Designing a minibinder against a shikimate kinase

A phenylalanine stood out on one of the target's helices, forming an oily patch with a nearby isoleucine and proline. Around it lay acidic side chains, several arginines and a leucine-bearing loop. This was our site, on shikimate kinase from Chloroflexota. None of what follows was tested at the bench; the structures and the effects on binding were all computed.

The target sequence: MWSGVLATNERNIVLTGFMGTGKTTVGRLVAQQIGWQFVDSDDAIVERAGLSIPEIFTQHGEEVFRQIEREVCRSLAVQQAVVIATGGGMLVDAVNRQIMLDSGFVVCLMATPAAIESRLTGAEATNRPLLQHDWIALFNSRQEAYNMIPHQVDTTDKSPDEVAQEIVNLWRNA

The starting binder, a three-helix protein of 66 residues: MNKELTQSEIFRLFEIFYDHLPAEEINEVFDEFDAIHGEKDDPTNEEWIDLFSRLQDRLVKWRAEQ

Predicted complex (target, then binder):
């Protein structure tokens, strides 16, 4: 038995961050690399609700979505040896954030606004007025919460594979 | 009856789809939406619901092809 080295870890790896940082893609790569299952929290919300996320919002509204999200957060937090990609808003909630910090190895994926914009828009950004509304305000509003997560990985100018390897290295040395 | 989507809910829905669909797939849905409704600065609630329903259908199809 190797008791002195492994006091820490079958705890989940939890990836969070703003849209466009690659949480789902990177999370799948991390899970594949270390041989763990991958769970996306938005998929867990759909499973628990029995409705698509647009249906949750159009039939019940954001408060009901947040209640389901909180329930999913608690349910995922008690699992072990799972890589979890969260929706960008889940760990903005201070209670959800603390639950995941207490139960898992949480990493916030970061990118500059310019890198996020490039990833969201592809080659055709300049002609999408529906997309152009004020995502910067949402981005800025979340930074205080994201900054409370001790492990942060910058994804700007890195491939998903490079980011996944950085997360695995960080997790192994934690 | 569907409730009216707030601006906050619209941004949250976009966030979810950008986390799960490639930008190219989203752009194709926007093109289809514009062909049906015309380019919009200020969609009605019914148009917003139609857009997100189309994005949801695309997500289901795209995932099935992976």
């Amino acid at each position: 038995m190797w008791s002195g080295v492994l006091a820490t870890n079958e705890r989940n790896i939890v990836l969070t961050g703003f849209m466009g940082t690659g949480k789902t893609t990177v999370g799948r790569l991390v899970a594949q690399q270390i041989g763990w299952q991958f769970v996306d929290s938005d998929d867990a919300i759909v499973e628990r609700a029995g409705l698509s996320i647009p249906e949750i919002f159009t039939q019940h509204g954001e408060e009901v979505f947040r209640q389901i999200e909180r329930e999913v957060c608690r349910s995922l937090a008690v699992q072990q040896a799972v890589v979890i990609a969260t929706g960008g808003g889940m760990l903005v909630d201070a209670v959800n954030r603390q639950i995941m910090l207490d139960s898992g190895f949480v990493v916030c994926l970061m990118a500059t606004p310019a890198a996020i914009e490039s990833r969201l828009t592809g080659a055709e950004a300049t002609n999408r007025p529906l997309l152009q509304h004020d995502w910067i305000a949402l981005f800025n509003s979340r930074q205080e919460a994201y900054n409370m997560i001790p492990h942060q990985v910058d994804t700007t100018d890195k491939s998903p594979d490079e980011v996944a390897q950085e997360i695995v290295n960080l997790w192994r040395n934690a | 009856m569907n409730k009216e989507l707030t601006q906050s809910e619209i941004f949250r829905l976009f966030e979810i789809f950008y986390d799960h669909l490639p930008a190219e797939e989203i752009n194709e849905v926007f093109d289809e939406f514009d062909a049906i409704h015309g380019e919009k600065d200020d969609p009605t609630n019914e148009e917003w619901i139609d857009l997100f329903s189309r994005l949801q259908d695309r997500l289901v199809k795209w995932r099935a092809e992976q």

The binder's first helix ran from that phenylalanine, the target's F57, toward the target's M19 and K23. Its second helix faced the target's T121 and R128, and its third reached the target's P54 and T58. Each round made one edit to the parent sequence, meaning the best design up to that point.

Round 1. In the D19V variant, predicted recognition of the target was poorer than in the parent sequence. The aspartate, on the first helix, had rested against the target's M19 and formed a salt bridge with its K23. Valine only grazed that area, and some binder contacts with the target's L130 and L131 also disappeared. The salt bridge was probably worth having, even with the target's acidic D42 nearby.

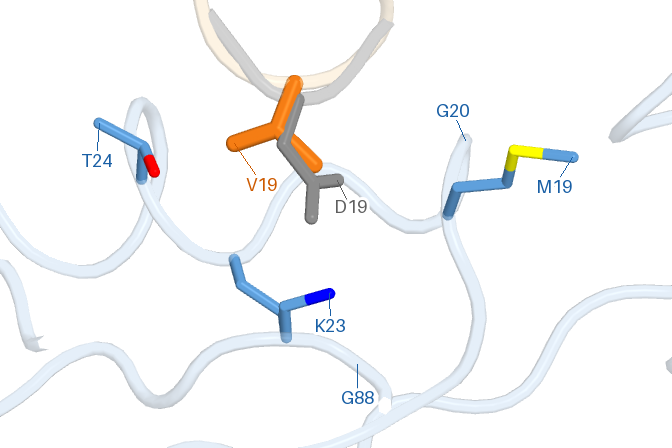
D19V near the target's M19, K23 and T24, with the old side chain in gray, the new one in orange and target residues in blue. Here and below, any dashes link polar atoms that lie close in one sampled model; a bond that most other predictions lack is treated as absent in the text.

Round 2. For binding to the target, N27W was predicted to be inconsequential. On the second helix, asparagine had hydrogen-bonded to the backbone of the target's T121. Tryptophan bonded to the backbone of the target's L120 instead, and spread over L120, T121, G122 and R128. The broader contact brought no advantage, so we kept asparagine.

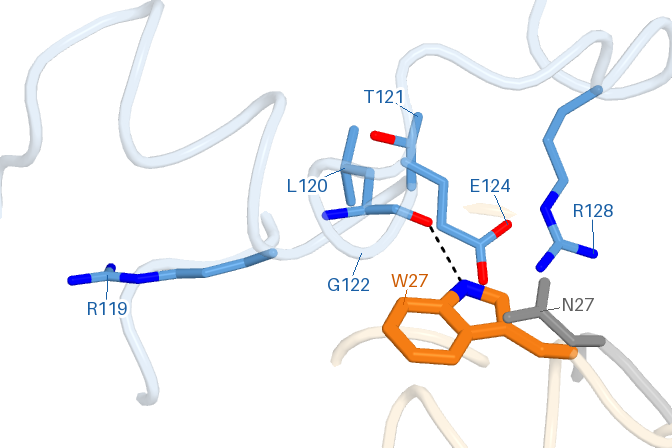
N27W beside the target's L120, T121, G122 and R128.

Round 3. At first look, E9S seemed to help predicted binding. Early in the first helix, the glutamate had touched the target's F57 and bonded to the backbone of its E62, but this put two negative charges close together. Serine kept the F57 contact and hydrogen-bonded to E62, as the binder's T6 now did too. Trading repulsion for hydrogen bonds was the likely benefit, and E9S entered the parent sequence.

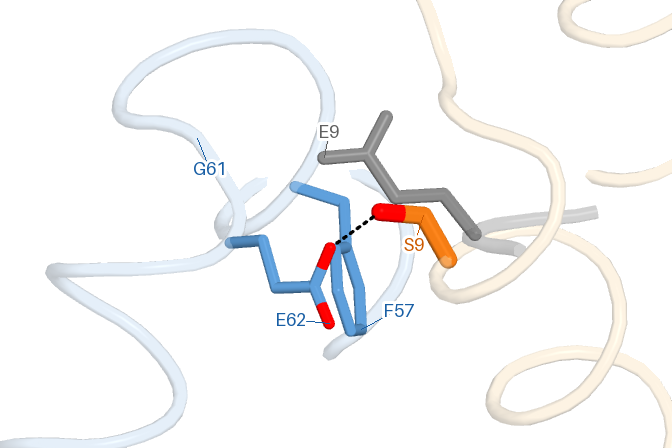
E9S with the target's F57, G61 and E62.

Round 4. The model said N27L left the interface with the target as strong as before. Leucine lay against the target's T121, but its side chain could not make the backbone hydrogen bond that asparagine had made. Either that bond contributed little or the nonpolar contact made up for it. The edit was not retained.

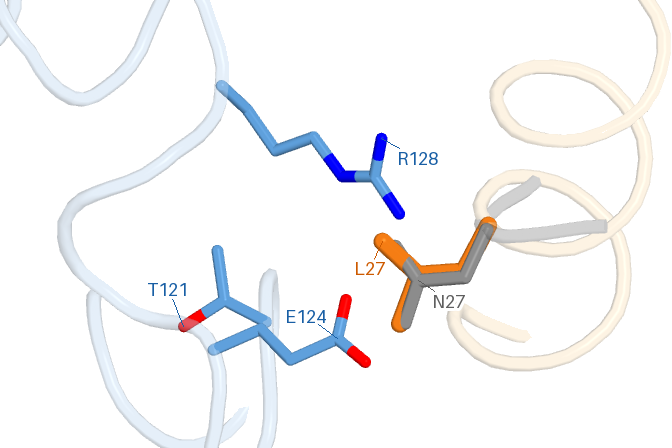
N27L near the target's T121, E124 and R128.

Round 5. With L13F in place, the binder was predicted to underperform the parent sequence by a wide margin. Both side chains reached from the first helix to the target's I53, P54 and F57. With phenylalanine, however, the binder's L5 lost touch with F57, and its T6 and S9 lost their hydrogen bonds to the target's E62. The larger ring may have pushed this end of the binder out of position.

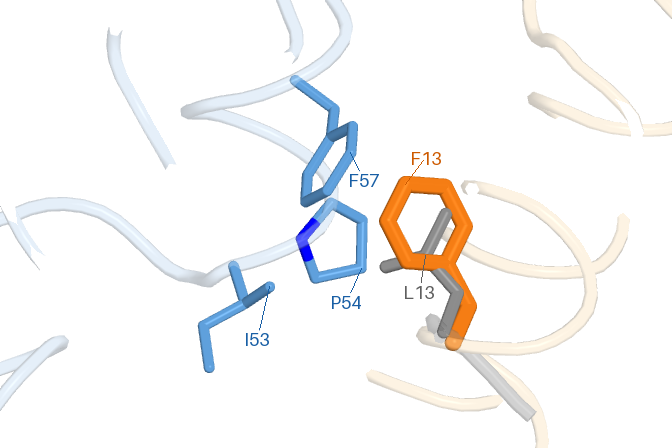
L13F against the target's I53, P54 and F57.

Round 6. In the F30Q variant, computed recognition of the target was about equal to that of the parent sequence. Phenylalanine on the second helix had leaned on the target's R128, and glutamine touched both R128 and L130. An aromatic ring appeared dispensable beside this loop, but with nothing gained, phenylalanine stayed.

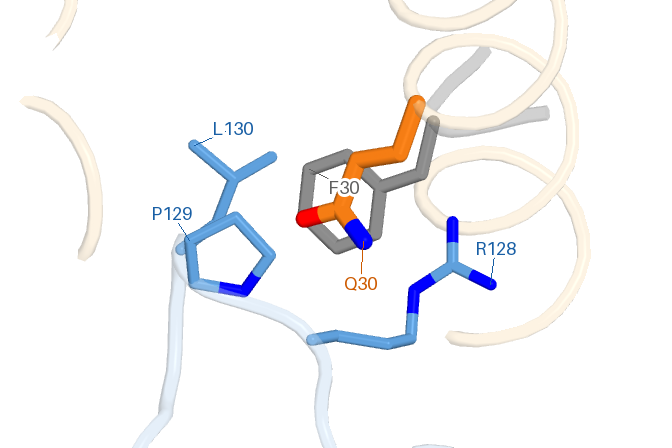
F30Q beside the target's R128, P129 and L130.

Round 7. K40N made no real difference to predicted binding. This position lay in the loop between the binder's second and third helices, where neither lysine nor asparagine held a lasting contact with the target. Removing a charge away from the interface apparently mattered little, and the parent sequence was unchanged.

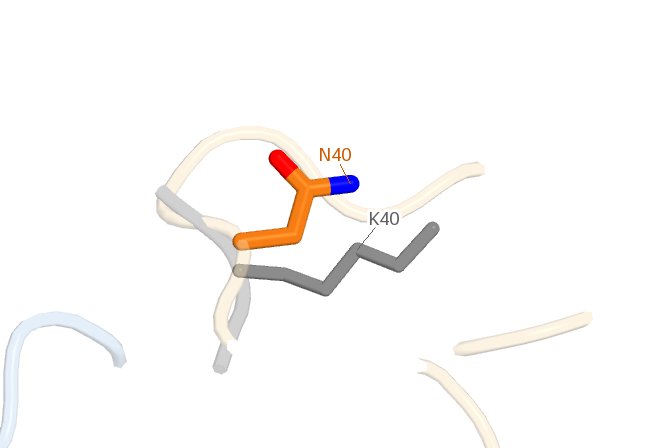
K40N, with no target residue near enough to be drawn.

Round 8. A quick reading of the prediction for N27H suggested it was neutral for binding. Histidine replaced asparagine's bond to the target's T121 backbone with one to the L120 backbone, while still touching T121. Together with tryptophan and leucine, it suggested that this position accepted very different chemistries. Asparagine again remained.

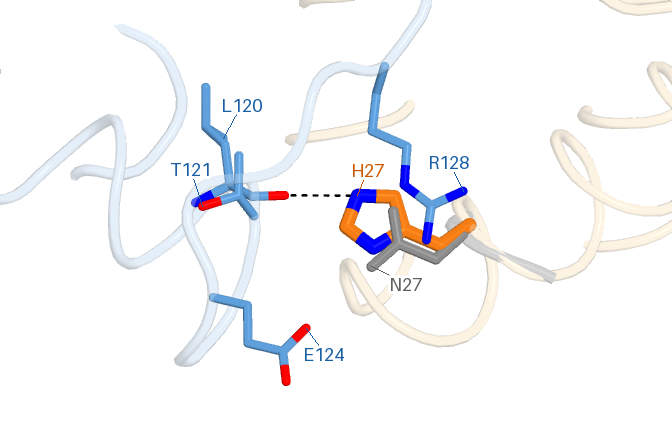
N27H near the target's L120, T121 and R128.

Round 9. According to the model, H20Y weakened the interface with the target. Histidine, late in the first helix, had sat against the target's D40 and D42 and hydrogen-bonded to D40. Tyrosine bonded to both and also reached the target's T24, so the contacts did not explain the decline. Perhaps the smaller ring, which can take up a proton, better suited this acidic spot.

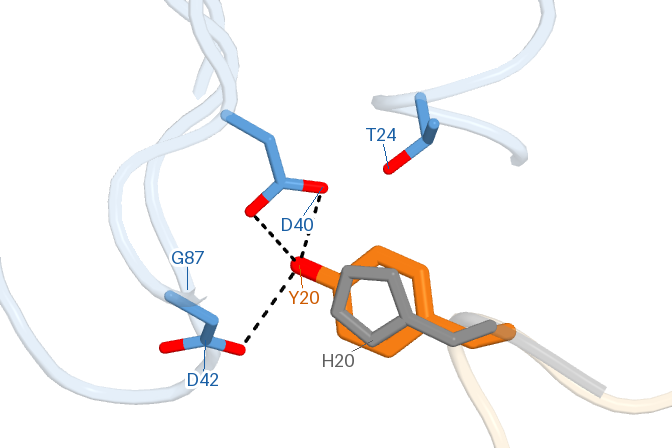
H20Y with the target's T24, D40 and D42.

Round 10. Carrying F17V, the binder fell short of the parent sequence in predicted binding. Phenylalanine on the first helix had covered the target's P54, a familiar pairing of an aromatic face with a proline ring. Valine made no persistent contact with the target, presumably because it was too short to span the gap.

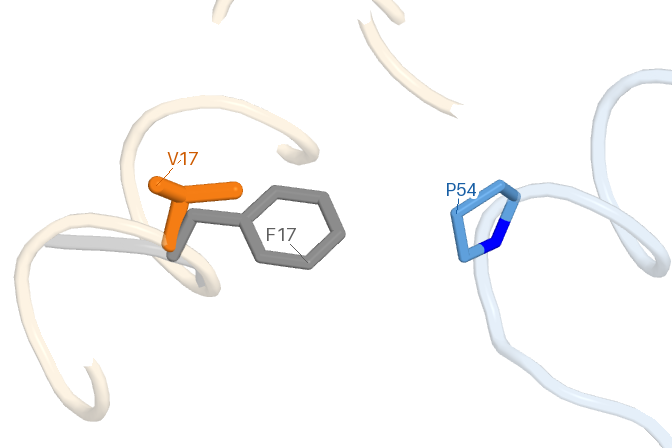
F17V opposite the target's P54.

Round 11. In the I16H variant, predicted recognition of the target was improved over the parent sequence. Isoleucine, on the first helix, had touched the target's I53. Histidine kept that contact and added a hydrogen bond to the target's D42, while the binder's D19 no longer sat close to that like charge. A polar ring seemed well suited to this border between oily and acidic surface. I16H joined E9S in the parent sequence.

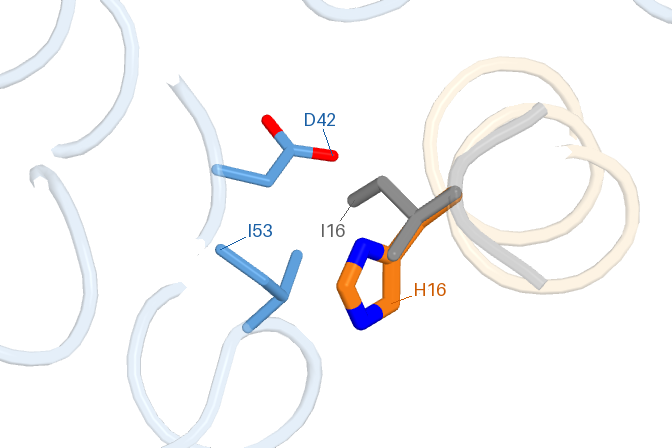
I16H between the target's D42 and I53.

Round 12. L13F, now made alongside H16, was predicted to be harmful to binding. Phenylalanine again met the same target residues as leucine, I53, P54 and F57. Once more the binder's L5 left F57 and its S9 lost the bond to the target's E62; its R12 also lost a bond to the target's G88 backbone. The repeated losses supported the idea that the ring was too bulky here.

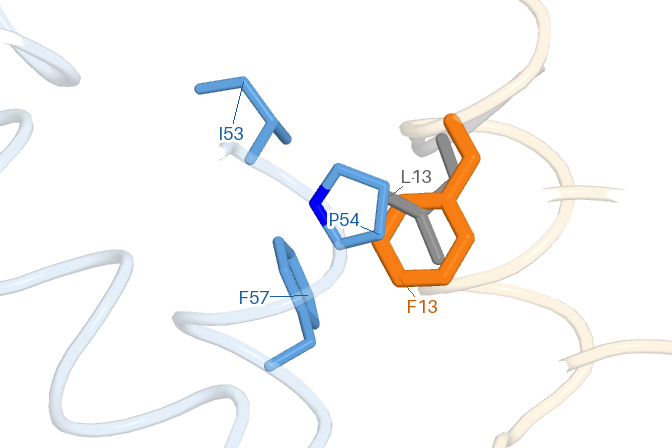
L13F in the H16 background, facing the target's I53, P54 and F57.

Round 13. On a first pass, A23D looked neutral for predicted binding. Alanine on the second helix had only brushed the target's R119 to G122 stretch. Aspartate formed a salt bridge with R119, but the binder's N27 lost its hydrogen bonds to the target's T121 and R128. Gain and loss may have cancelled, and we kept alanine.

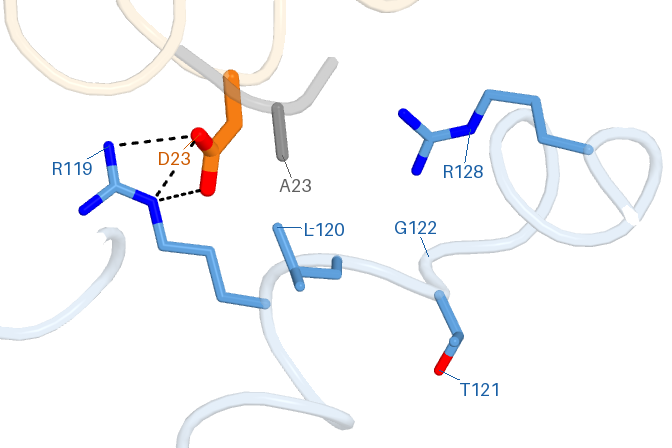
A23D near the target's R119, T121 and R128.

Round 14. The model said F11L neither strengthened nor weakened the interface appreciably. From the first helix, phenylalanine had nestled against the target's L131, W135 and L138. Leucine held on to L138 and touched the target's D134 in place of the others. A smaller hydrophobic side chain seemed sufficient, though it was not adopted.

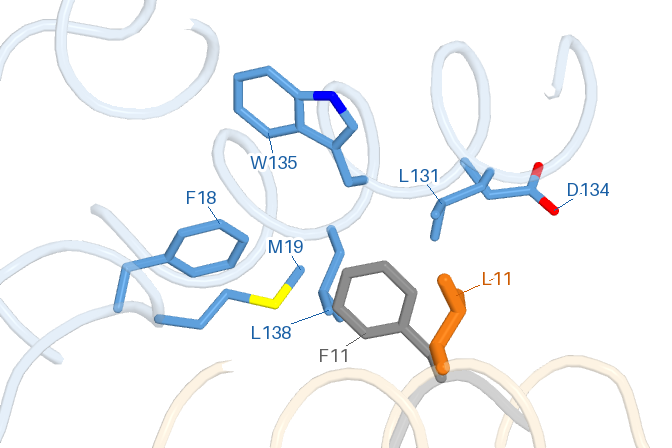
F11L among the target's L131, D134, W135 and L138.

Round 15. With A23S in place, the binder roughly matched the parent sequence in predicted binding. Serine, like alanine, merely skimmed the target's R119, L120 and G122. Its hydroxyl found no steady partner on the target, which probably explained why so little changed. Alanine stayed.

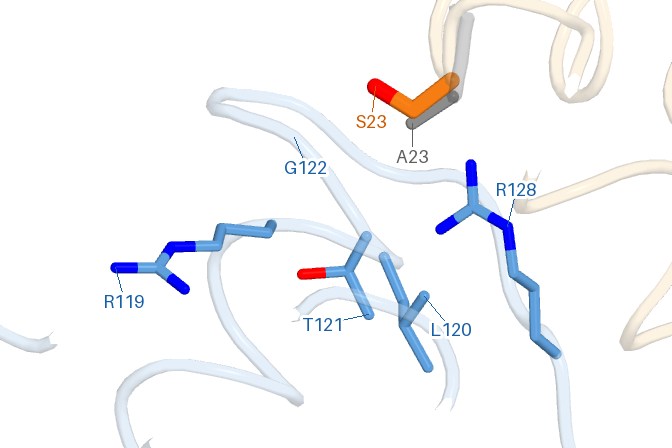
A23S beside the target's R119, L120 and G122.

Round 16. In the Q7Y variant, modelled recognition of the target was on a par with the parent sequence. Glutamine, at the start of the first helix, had hydrogen-bonded to the target's D134, whereas tyrosine hardly reached H133 or D134 there. The binder's F30 and P43 also came away from the target's L130. These contacts appeared expendable, but the edit offered no gain and was dropped.

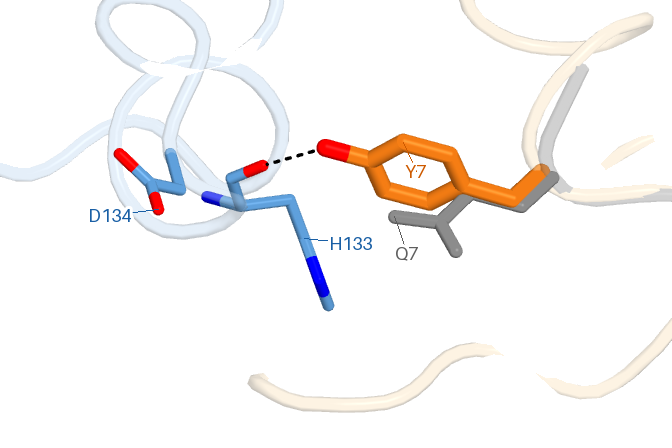
Q7Y near the target's H133 and D134.

Round 17. For binding to the target, S9K was predicted to be detrimental. Lysine touched the target's F57 and E62, but lost serine's hydrogen bond and formed no salt bridge despite its opposite charge. The binder's K3 also lost its hold on the target's T58 and H60. Since serine had beaten both glutamate and lysine, this position seemed to prefer a short hydrogen-bonding side chain to a long charged one.

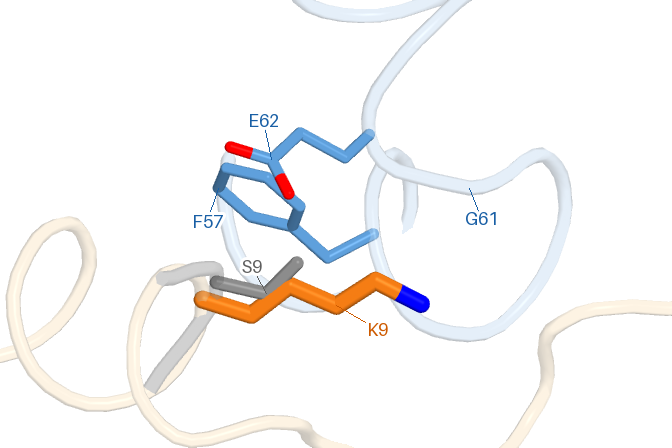
S9K with the target's F57, G61 and E62.

Round 18. At a glance, Y18V seemed to leave predicted binding where it was. Tyrosine on the first helix had contacted the target's M19, L120 and L131, and valine retained M19 and L120. Meanwhile the binder's D19 picked up contact with the target's M19 and a bond to its G20 backbone, possibly offsetting the loss. Tyrosine was kept.

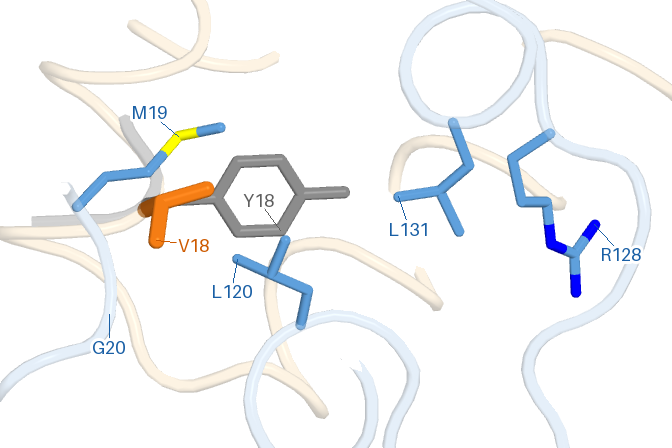
Y18V among the target's M19, G20, L120 and L131.

The best design overall was therefore the one from round 11, carrying E9S and I16H. It was predicted to bind far better than the starting design, and its interface was modelled with confidence.

Its sequence: MNKELTQSSIFRLFEHFYDHLPAEEINEVFDEFDAIHGEKDDPTNEEWIDLFSRLQDRLVKWRAEQ

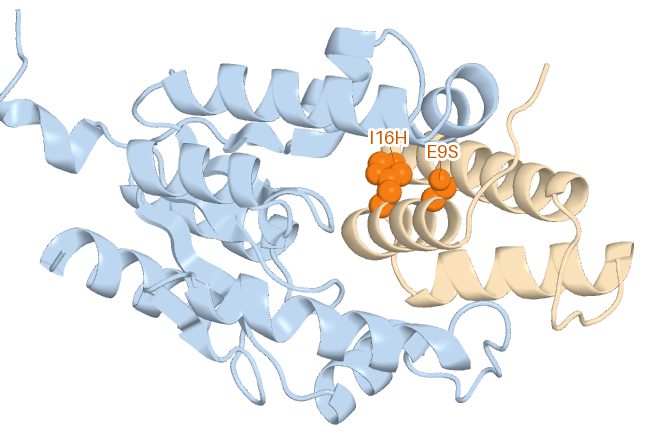
The final complex, with the target in pale blue, the binder in pale orange and the side chains that differ from the start as orange spheres.

So what did this target want from a binder? The predictions favored a first helix that matched oily and charged surface in turn. Against the target's I53, P54 and F57, they favored leucine at binder position 13 and a large ring, phenylalanine, at 17. Beside the target's E62, they favored a small hydroxyl at binder position 9. Facing the target's D40 and D42, they favored histidines at binder positions 16 and 20, with an aspartate at 19 to pair with the target's K23. The binder's R12 and E15 also formed salt bridges in the final model, but were never varied.

Binder positions 7, 11, 18, 23, 27, 30 and 40 tolerated the substitutions tried, with no predicted gain. The things to avoid, on these predictions, were a long charged side chain at 9, extra bulk at 13, tyrosine at 20, and valine in place of the ring at 17 or the acid at 19. Additional contacts alone did not ensure a better prediction; the favored edits each added hydrogen bonding to an acidic target residue while keeping a neighboring hydrophobic contact.